# Mutating a minibinder against a flavodoxin domain-containing protein from Lactococcus lactis

Target sequence: MRTLIAYAGKTGNTAKCARKLAIHLNQVTLVDLNAEVVNPKDFDAVIVASPVYSHKFERSVGSFLKKYQEILQTKPFAAFVTMVEYDSFTKVIKKEIAEPLRKKAVAIANFGGEVNNSTPFN

Starting binder sequence: MSEELEEAYREAMSWANDPAAQMKLIAARANYENALNDPSVSEEDRRELRRRFEEALEAVRRKRR

Nothing here is measured: every structure and every effect on binding is a computed prediction.

## Trial 1: Asn34Ser and Val60Ile

Binder Asn34, in helix 2, hydrogen-bonds to the backbone of target Asn110. Val60, in helix 3, has no lasting contact with the target. Are Asn34Ser and Val60Ile expected to increase affinity?

Result: No; little change is expected, and the starting design remains the running best. Ser34 keeps the hydrogen bond, suggesting that another small polar residue can serve here. Ile60 stays clear of the target, and binder Ile26 loses contact with target Phe111.

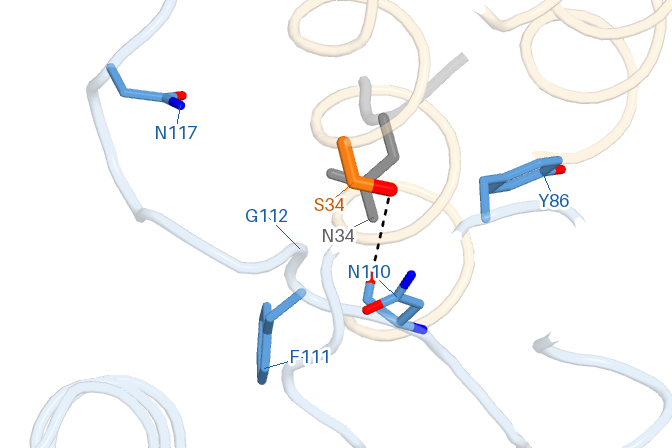
Asn34Ser near target Asn110 and Phe111, with the old side chain gray, the new one orange and target residues blue. These views use one predicted model apiece and draw its polar contacts as dashes; the description keeps to bonds found in a majority of the models.

## Trial 2: Ala30Asp and Glu33Arg

In binder helix 2, Ala30 rests against target Phe111 and Pro120, while Glu33 grazes Pro120. In what direction, if any, would Ala30Asp and Glu33Arg move predicted binding?

Result: Downward, and the pair is dropped. The variant cannot be placed reliably on the target. A carboxylate against nonpolar rings may be costly, though Arg33 could also be responsible.

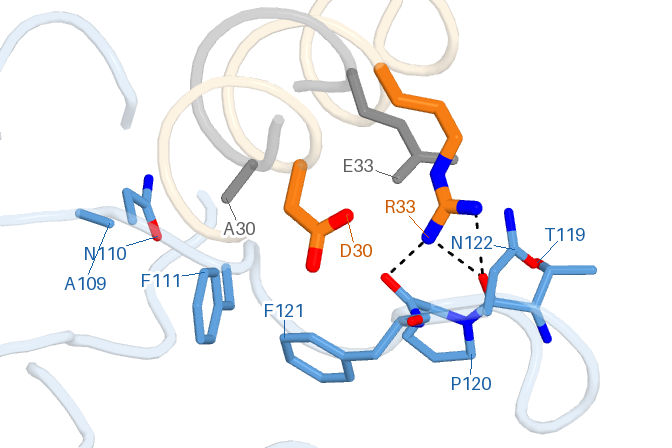
Ala30Asp and Glu33Arg near target Phe111, Pro120 and Phe121.

## Trial 3: Tyr9Ser and Arg29Gln

Binder Tyr9, in helix 1, brushes target Phe121. Arg29, in helix 2, lies along target Pro120, Phe121 and Asn122 and hydrogen-bonds to the backbone of Pro120 and Asn122. Do Tyr9Ser and Arg29Gln sacrifice predicted binding strength?

Result: Yes, predicted strength is sacrificed, and neither mutation is kept. The binder's position becomes uncertain. Glutamine may lack arginine's reach toward the target's C-terminal tail, but the loss of the tyrosine ring may matter as well.

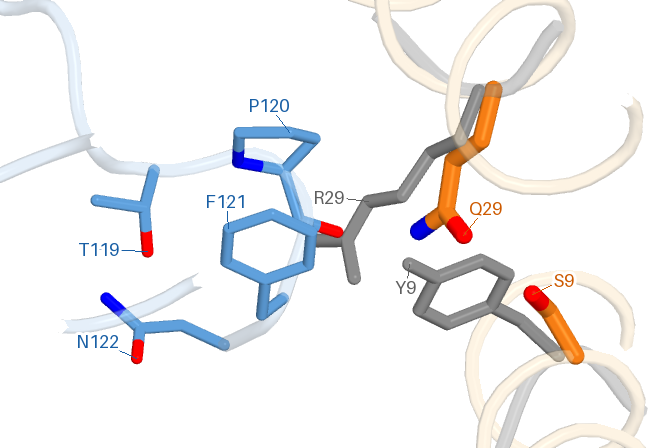
Tyr9Ser and Arg29Gln overlaid on the earlier pose, beside target Thr119 through Asn122.

## Trial 4: Glu6Tyr and Met23Gln

Binder Glu6, in helix 1, only skims target Asn122. Met23, in helix 2, nestles among target Ile47, Pro76, Ala78 and Val106. Are Glu6Tyr and Met23Gln expected to increase affinity?

Result: No; a decrease is expected, so the running best stands. No dependable bound arrangement emerges. A polar amide probably suits this hydrophobic pocket poorly, although its effect cannot be separated from that of Tyr6.

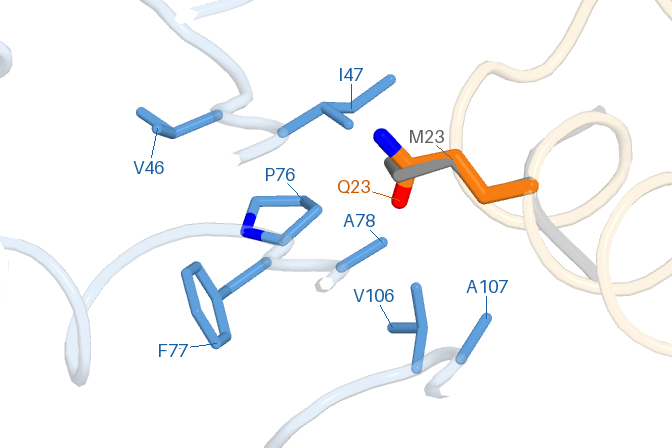
Met23Gln overlaid on the earlier pose, among target Ile47, Pro76, Ala78 and Val106.

## Trial 5: Tyr9Arg

Binder Tyr9 makes only light contact with target Phe121. In what direction, if any, would Tyr9Arg move predicted binding?

Result: Downward, and Tyr9 stays. The binder's placement is again in doubt, which so faint a contact does not readily explain. The ring may help hold the binder's own helices in place, an idea that also fits Tyr9Ser in trial 3.

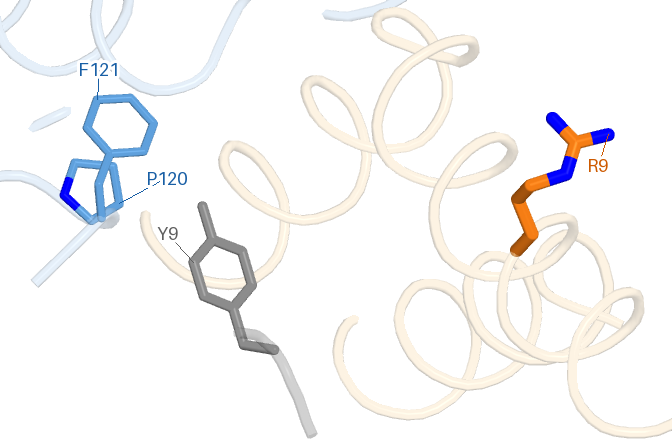
Tyr9Arg overlaid on the earlier pose, near target Pro120 and Phe121.

## Trial 6: Ala20Arg

Binder Ala20, early in helix 2, touches target Val106. Does Ala20Arg sacrifice predicted binding strength?

Result: No, predicted strength improves greatly, and this variant becomes the running best. Arg20 contacts target Pro76 as well as Val106, and binder Asn34 gains a contact with target Phe111. Arginine's long hydrocarbon stem probably covers nonpolar surface beyond alanine's reach, while its charged tip can remain in water.

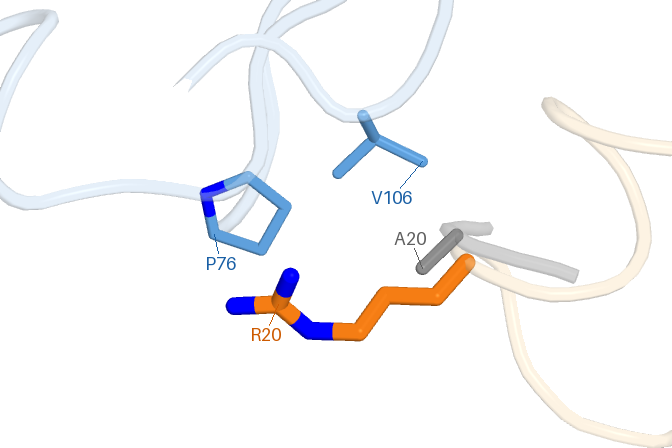
Ala20Arg beside target Pro76 and Val106.

## Trial 7: Asn34Ala

Binder Asn34 now sits against target Asn110 and Phe111 and hydrogen-bonds to the Asn110 backbone. Is Asn34Ala expected to increase affinity?

Result: No; a large decrease is expected, and Asn34 is retained. Ala34 merely grazes target Asn110, Phe111 and Gly112, and a new contact between binder Leu49 and target Tyr86 does not compensate. Unlike serine in trial 1, alanine loses the hydrogen bond, which likely contributes to the drop along with the looser fit.

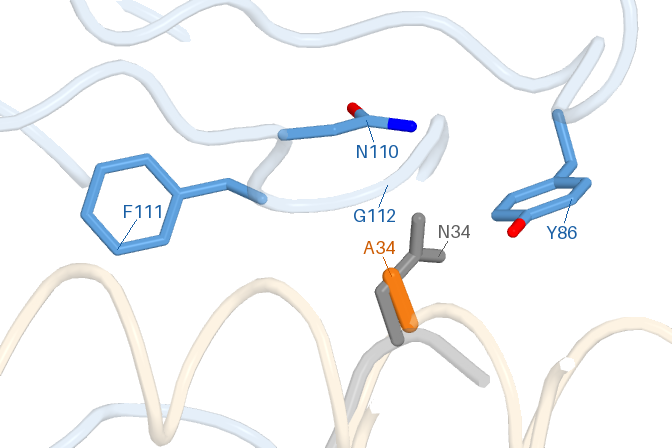
Asn34Ala near target Asn110, Phe111 and Gly112.

## Trial 8: Arg10Gln and Asn34Ala

Binder Arg10, in helix 1, brushes target Asn122, while Asn34 holds the backbone of target Asn110 and leans on Phe111. In what direction, if any, would Arg10Gln and Asn34Ala move predicted binding?

Result: Sharply downward, and both are discarded. Gln10 has no persistent contact, and Ala34 only skims target Tyr86 and Asn110. Binder Gln22 gains a hydrogen bond to the backbone of target His24, and binder Asp38 meets Tyr86. Given trial 7, Asn34Ala is probably enough to explain the loss.

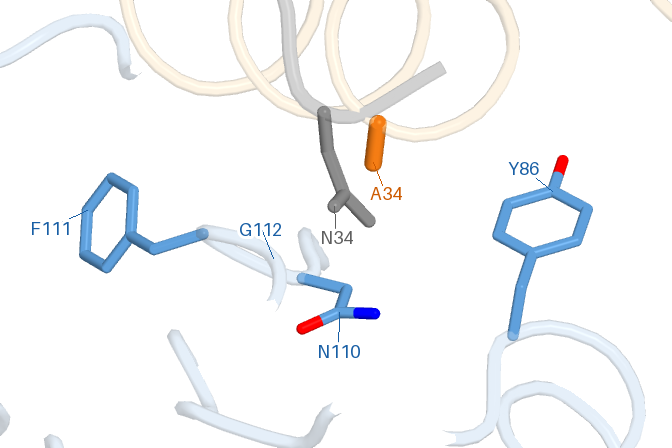
Asn34Ala with target Tyr86, Asn110, Phe111 and Gly112.

## Trial 9: Pro19Ile and Arg47Ala

Binder Pro19, at the start of helix 2, contacts target Met1. Binder Arg47, in helix 3, has no regular partner on the target. Do Pro19Ile and Arg47Ala sacrifice predicted binding strength?

Result: No, predicted strength is roughly preserved, and the running best is unchanged. The binder adopts a different pose, with Ile19 against target Leu25 and Val106 and Ala47 still out of contact. The shift makes either mutation hard to judge.

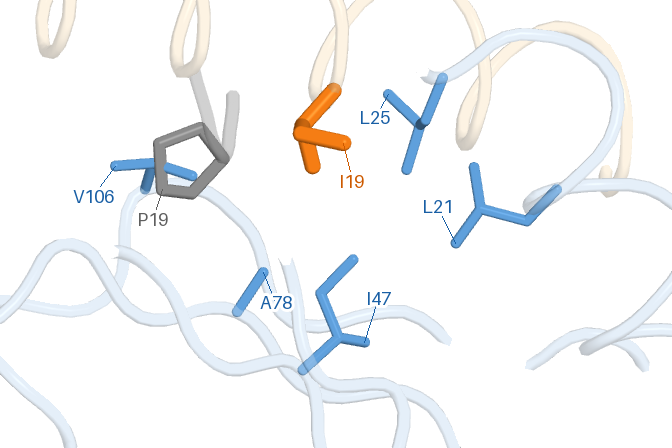
Pro19Ile near target Leu25 and Val106, with the old binder overlaid on the new pose.

## Trial 10: Arg10Thr and Glu33His

Binder Arg10 lightly touches target Asn122, and Glu33 has no stable target contact in the running best. Are Arg10Thr and Glu33His expected to increase affinity?

Result: No; a decrease is expected, and the pair is set aside. Neither new residue engages the target. Binder Asn31 loses its contact with target Ala109 and its hydrogen bond to the Asn110 backbone, and binder Asn34 leaves target Phe111. The cost therefore seems indirect, and its source is unclear.

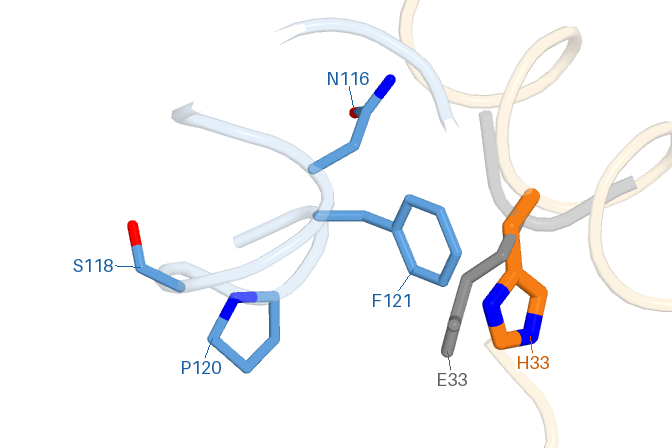
Glu33His near target Ser118, Pro120 and Phe121.

## Trial 11: Gln22Asn

Binder Gln22, in helix 2, lies against target Leu25. In what direction, if any, would Gln22Asn move predicted binding?

Result: Steeply downward, so Gln22 stays. The variant has no trustworthy position on the target. Asparagine keeps the amide but is a methylene shorter, so it may fall short of Leu25. It is also less favorable in a helix.

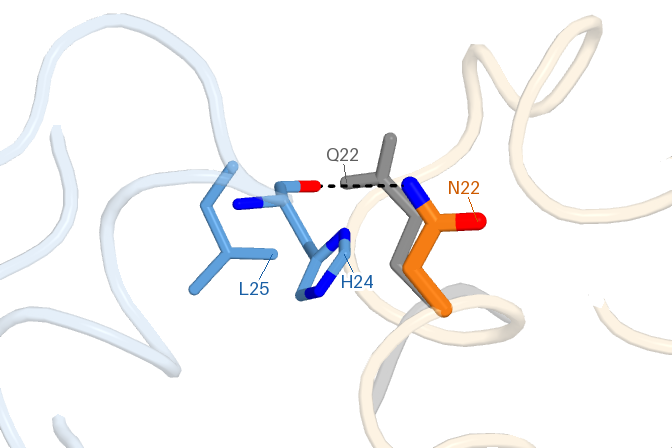
Gln22Asn beside target His24 and Leu25.

## Trial 12: Asn34Asp and Asp45Asn

Binder Asn34 contacts target Phe111 and hydrogen-bonds to the Asn110 backbone. Asp45, in helix 3, grazes target Tyr86. Do Asn34Asp and Asp45Asn sacrifice predicted binding strength?

Result: Yes, much predicted strength is sacrificed, and neither is adopted. How the variant would sit is unresolved. Unlike asparagine or serine, a charged aspartate side chain cannot donate a hydrogen bond, which may matter beside the target backbone. Asn45 could share the blame.

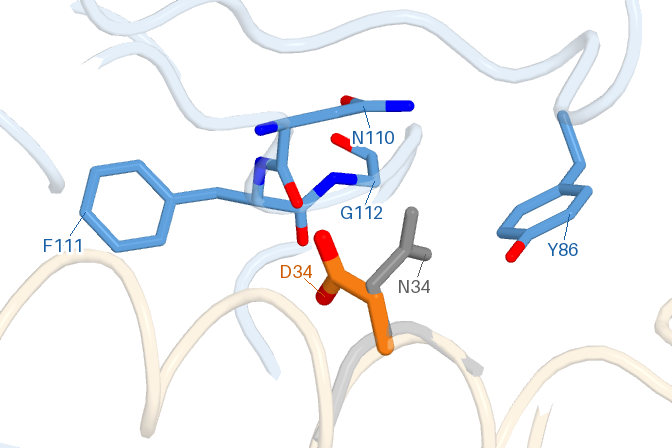
Asn34Asp overlaid on the earlier pose, near target Asn110 and Phe111.

## Trial 13: Pro19Ile and Glu33Val

Binder Pro19 touches target Met1, while Glu33 holds no steady contact. Are Pro19Ile and Glu33Val expected to increase affinity?

Result: Yes, a large increase is expected, and both enter the running best alongside Arg20. Ile19 reaches target Met1, Leu25, Ala45 and Pro76, and Val33 meets target Ser118. Binder Met23 adds target Phe77. Broader hydrophobic contact is a plausible reason, but Pro19Ile brought no gain with a different partner in trial 9, so the credit belongs to the pair.

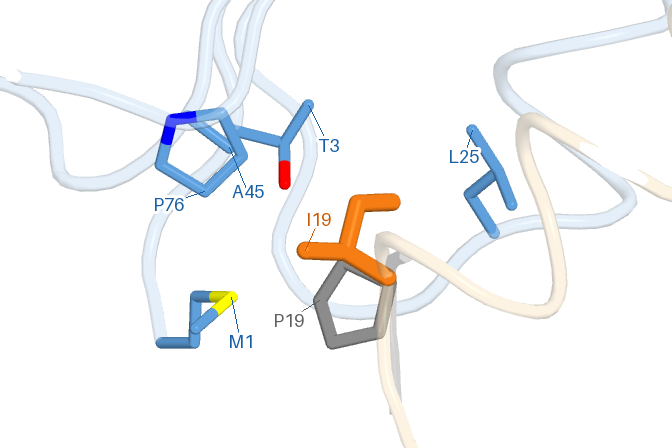
Pro19Ile among target Met1, Leu25, Ala45 and Pro76.

## Trial 14: Ala30Leu and Val41Ser

Binder Ala30 sits against target Phe111. Val41, in the loop after helix 2, rests on target Tyr86. In what direction, if any, would Ala30Leu and Val41Ser move predicted binding?

Result: Far downward, and both are rejected. No reliable complex is predicted. Together with Ala30Asp in trial 2, this suggests little room at position 30, though neither mutation is tested alone. Polar Ser41 may also suit the tyrosine ring poorly.

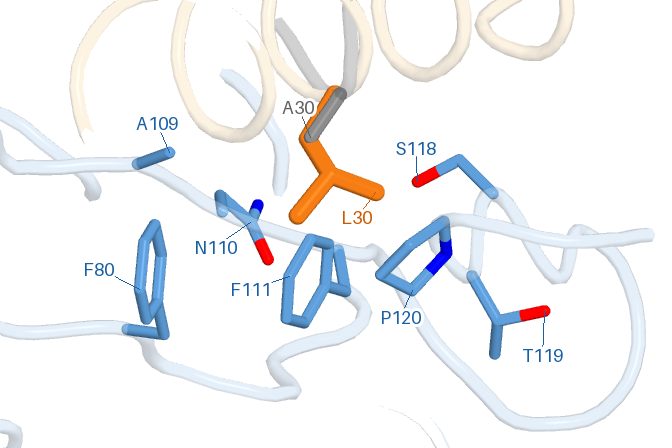
Ala30Leu overlaid on the earlier pose, near target Phe80, Phe111 and Pro120.

## Trial 15: Asp38Ser and Val41Ala

Binder loop residues Asp38 and Val41 both contact target Tyr86. Do Asp38Ser and Val41Ala sacrifice predicted binding strength?

Result: No, predicted strength improves, and both join the running best. Ser38 and Ala41 still contact Tyr86, and small, uncharged side chains may let the loop settle more comfortably around its ring. Binder Asn34 loses its hydrogen bond to target Asn110, so that bond is apparently dispensable in this setting.

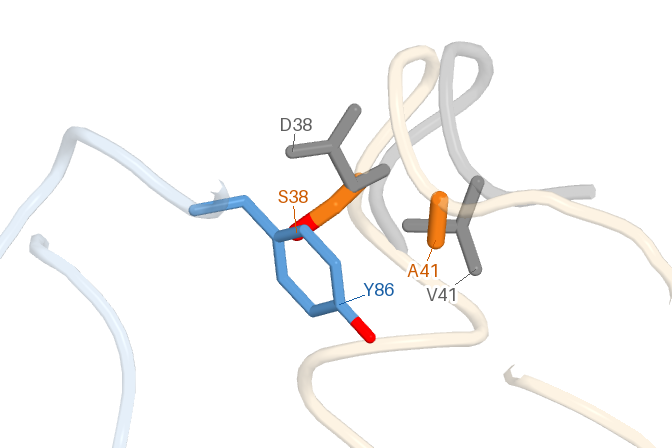
Asp38Ser and Val41Ala beside target Tyr86.

## Trial 16: Arg29Tyr and Asn31Tyr

In binder helix 2, Arg29 contacts target Asn122. Asn31 lies on target Ala109 and hydrogen-bonds to the backbone of Ile108 and Asn110. Are Arg29Tyr and Asn31Tyr expected to increase affinity?

Result: No; a large decrease is expected, and the running best stands. Tyr29 lies against target Thr119 and Pro120 and hydrogen-bonds to the backbone of Ser118 and Thr119. Tyr31 keeps Ala109 and the Ile108 bond but loses the Asn110 bond. Binder Met13 gains contact with target His24, and Asn34 regains its hydrogen bond. However, binder Ala27 leaves target Phe80, and binder Ala35 and Ser38 leave target Tyr86. The bulky rings may be prying helix 2 away from these aromatic residues.

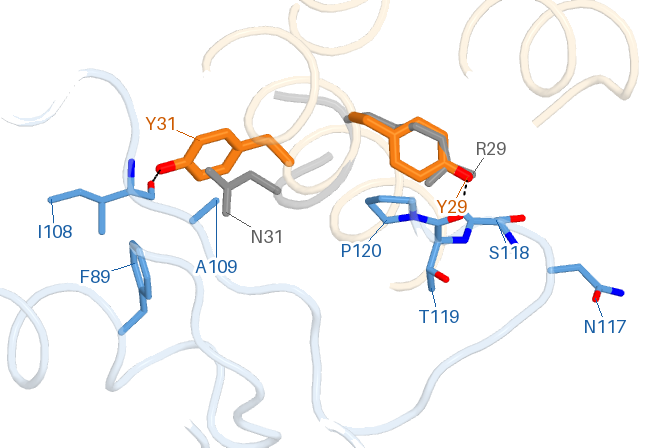
Arg29Tyr and Asn31Tyr near target Ile108, Ala109 and Ser118 through Pro120.

## The final design

The overall best is the trial 15 variant, carrying Pro19Ile, Ala20Arg, Glu33Val, Asp38Ser and Val41Ala. Its interface is modelled with confidence, and it is predicted to bind far better than the starting design.

Final binder sequence: MSEELEEAYREAMSWANDIRAQMKLIAARANYVNALNSPSASEEDRRELRRRFEEALEAVRRKRR

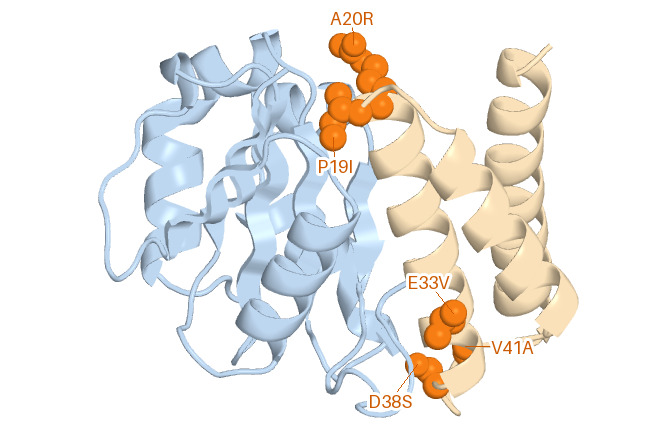
The whole final complex, with the target pale blue, the binder pale orange and side chains that differ from the start as orange spheres.

## What this target wants from a binder

The predictions favor a helix that lays nonpolar side chains across the target's hydrophobic strands and neighboring residues. Binder Met23 occupies the pocket of target Ile47, Pro76, Phe77, Ala78 and Val106, while binder Ile26 meets target Leu21, Phe80, Phe111 and Phe121. Binder Ile19, favored together with Val33, extends this surface toward target Met1 and Leu25.

Long polar side chains suit the rim: binder Arg20 and Lys24 by target Val106, Gln22 by target Leu25, and Arg29 by the target's tail. Binder Asn31 hydrogen-bonds to the backbone of target Ile108 and Asn110. At position 34, a neutral polar residue appears preferable, even though its hydrogen bond does not persist.

Small residues appear to fit against the target's aromatic rings: binder Ala27 at Phe80, Ala30 at Phe111, and Ala35, Ser38 and Ala41 at Tyr86.

The predictions argue most directly against Tyr9Arg, Gln22Asn and Asn34Ala, each tested alone. With less certainty, since these come from paired mutations, they also disfavor a polar residue at binder position 23, charge or bulk at 30, aspartate at 34, and tyrosines at 29 and 31.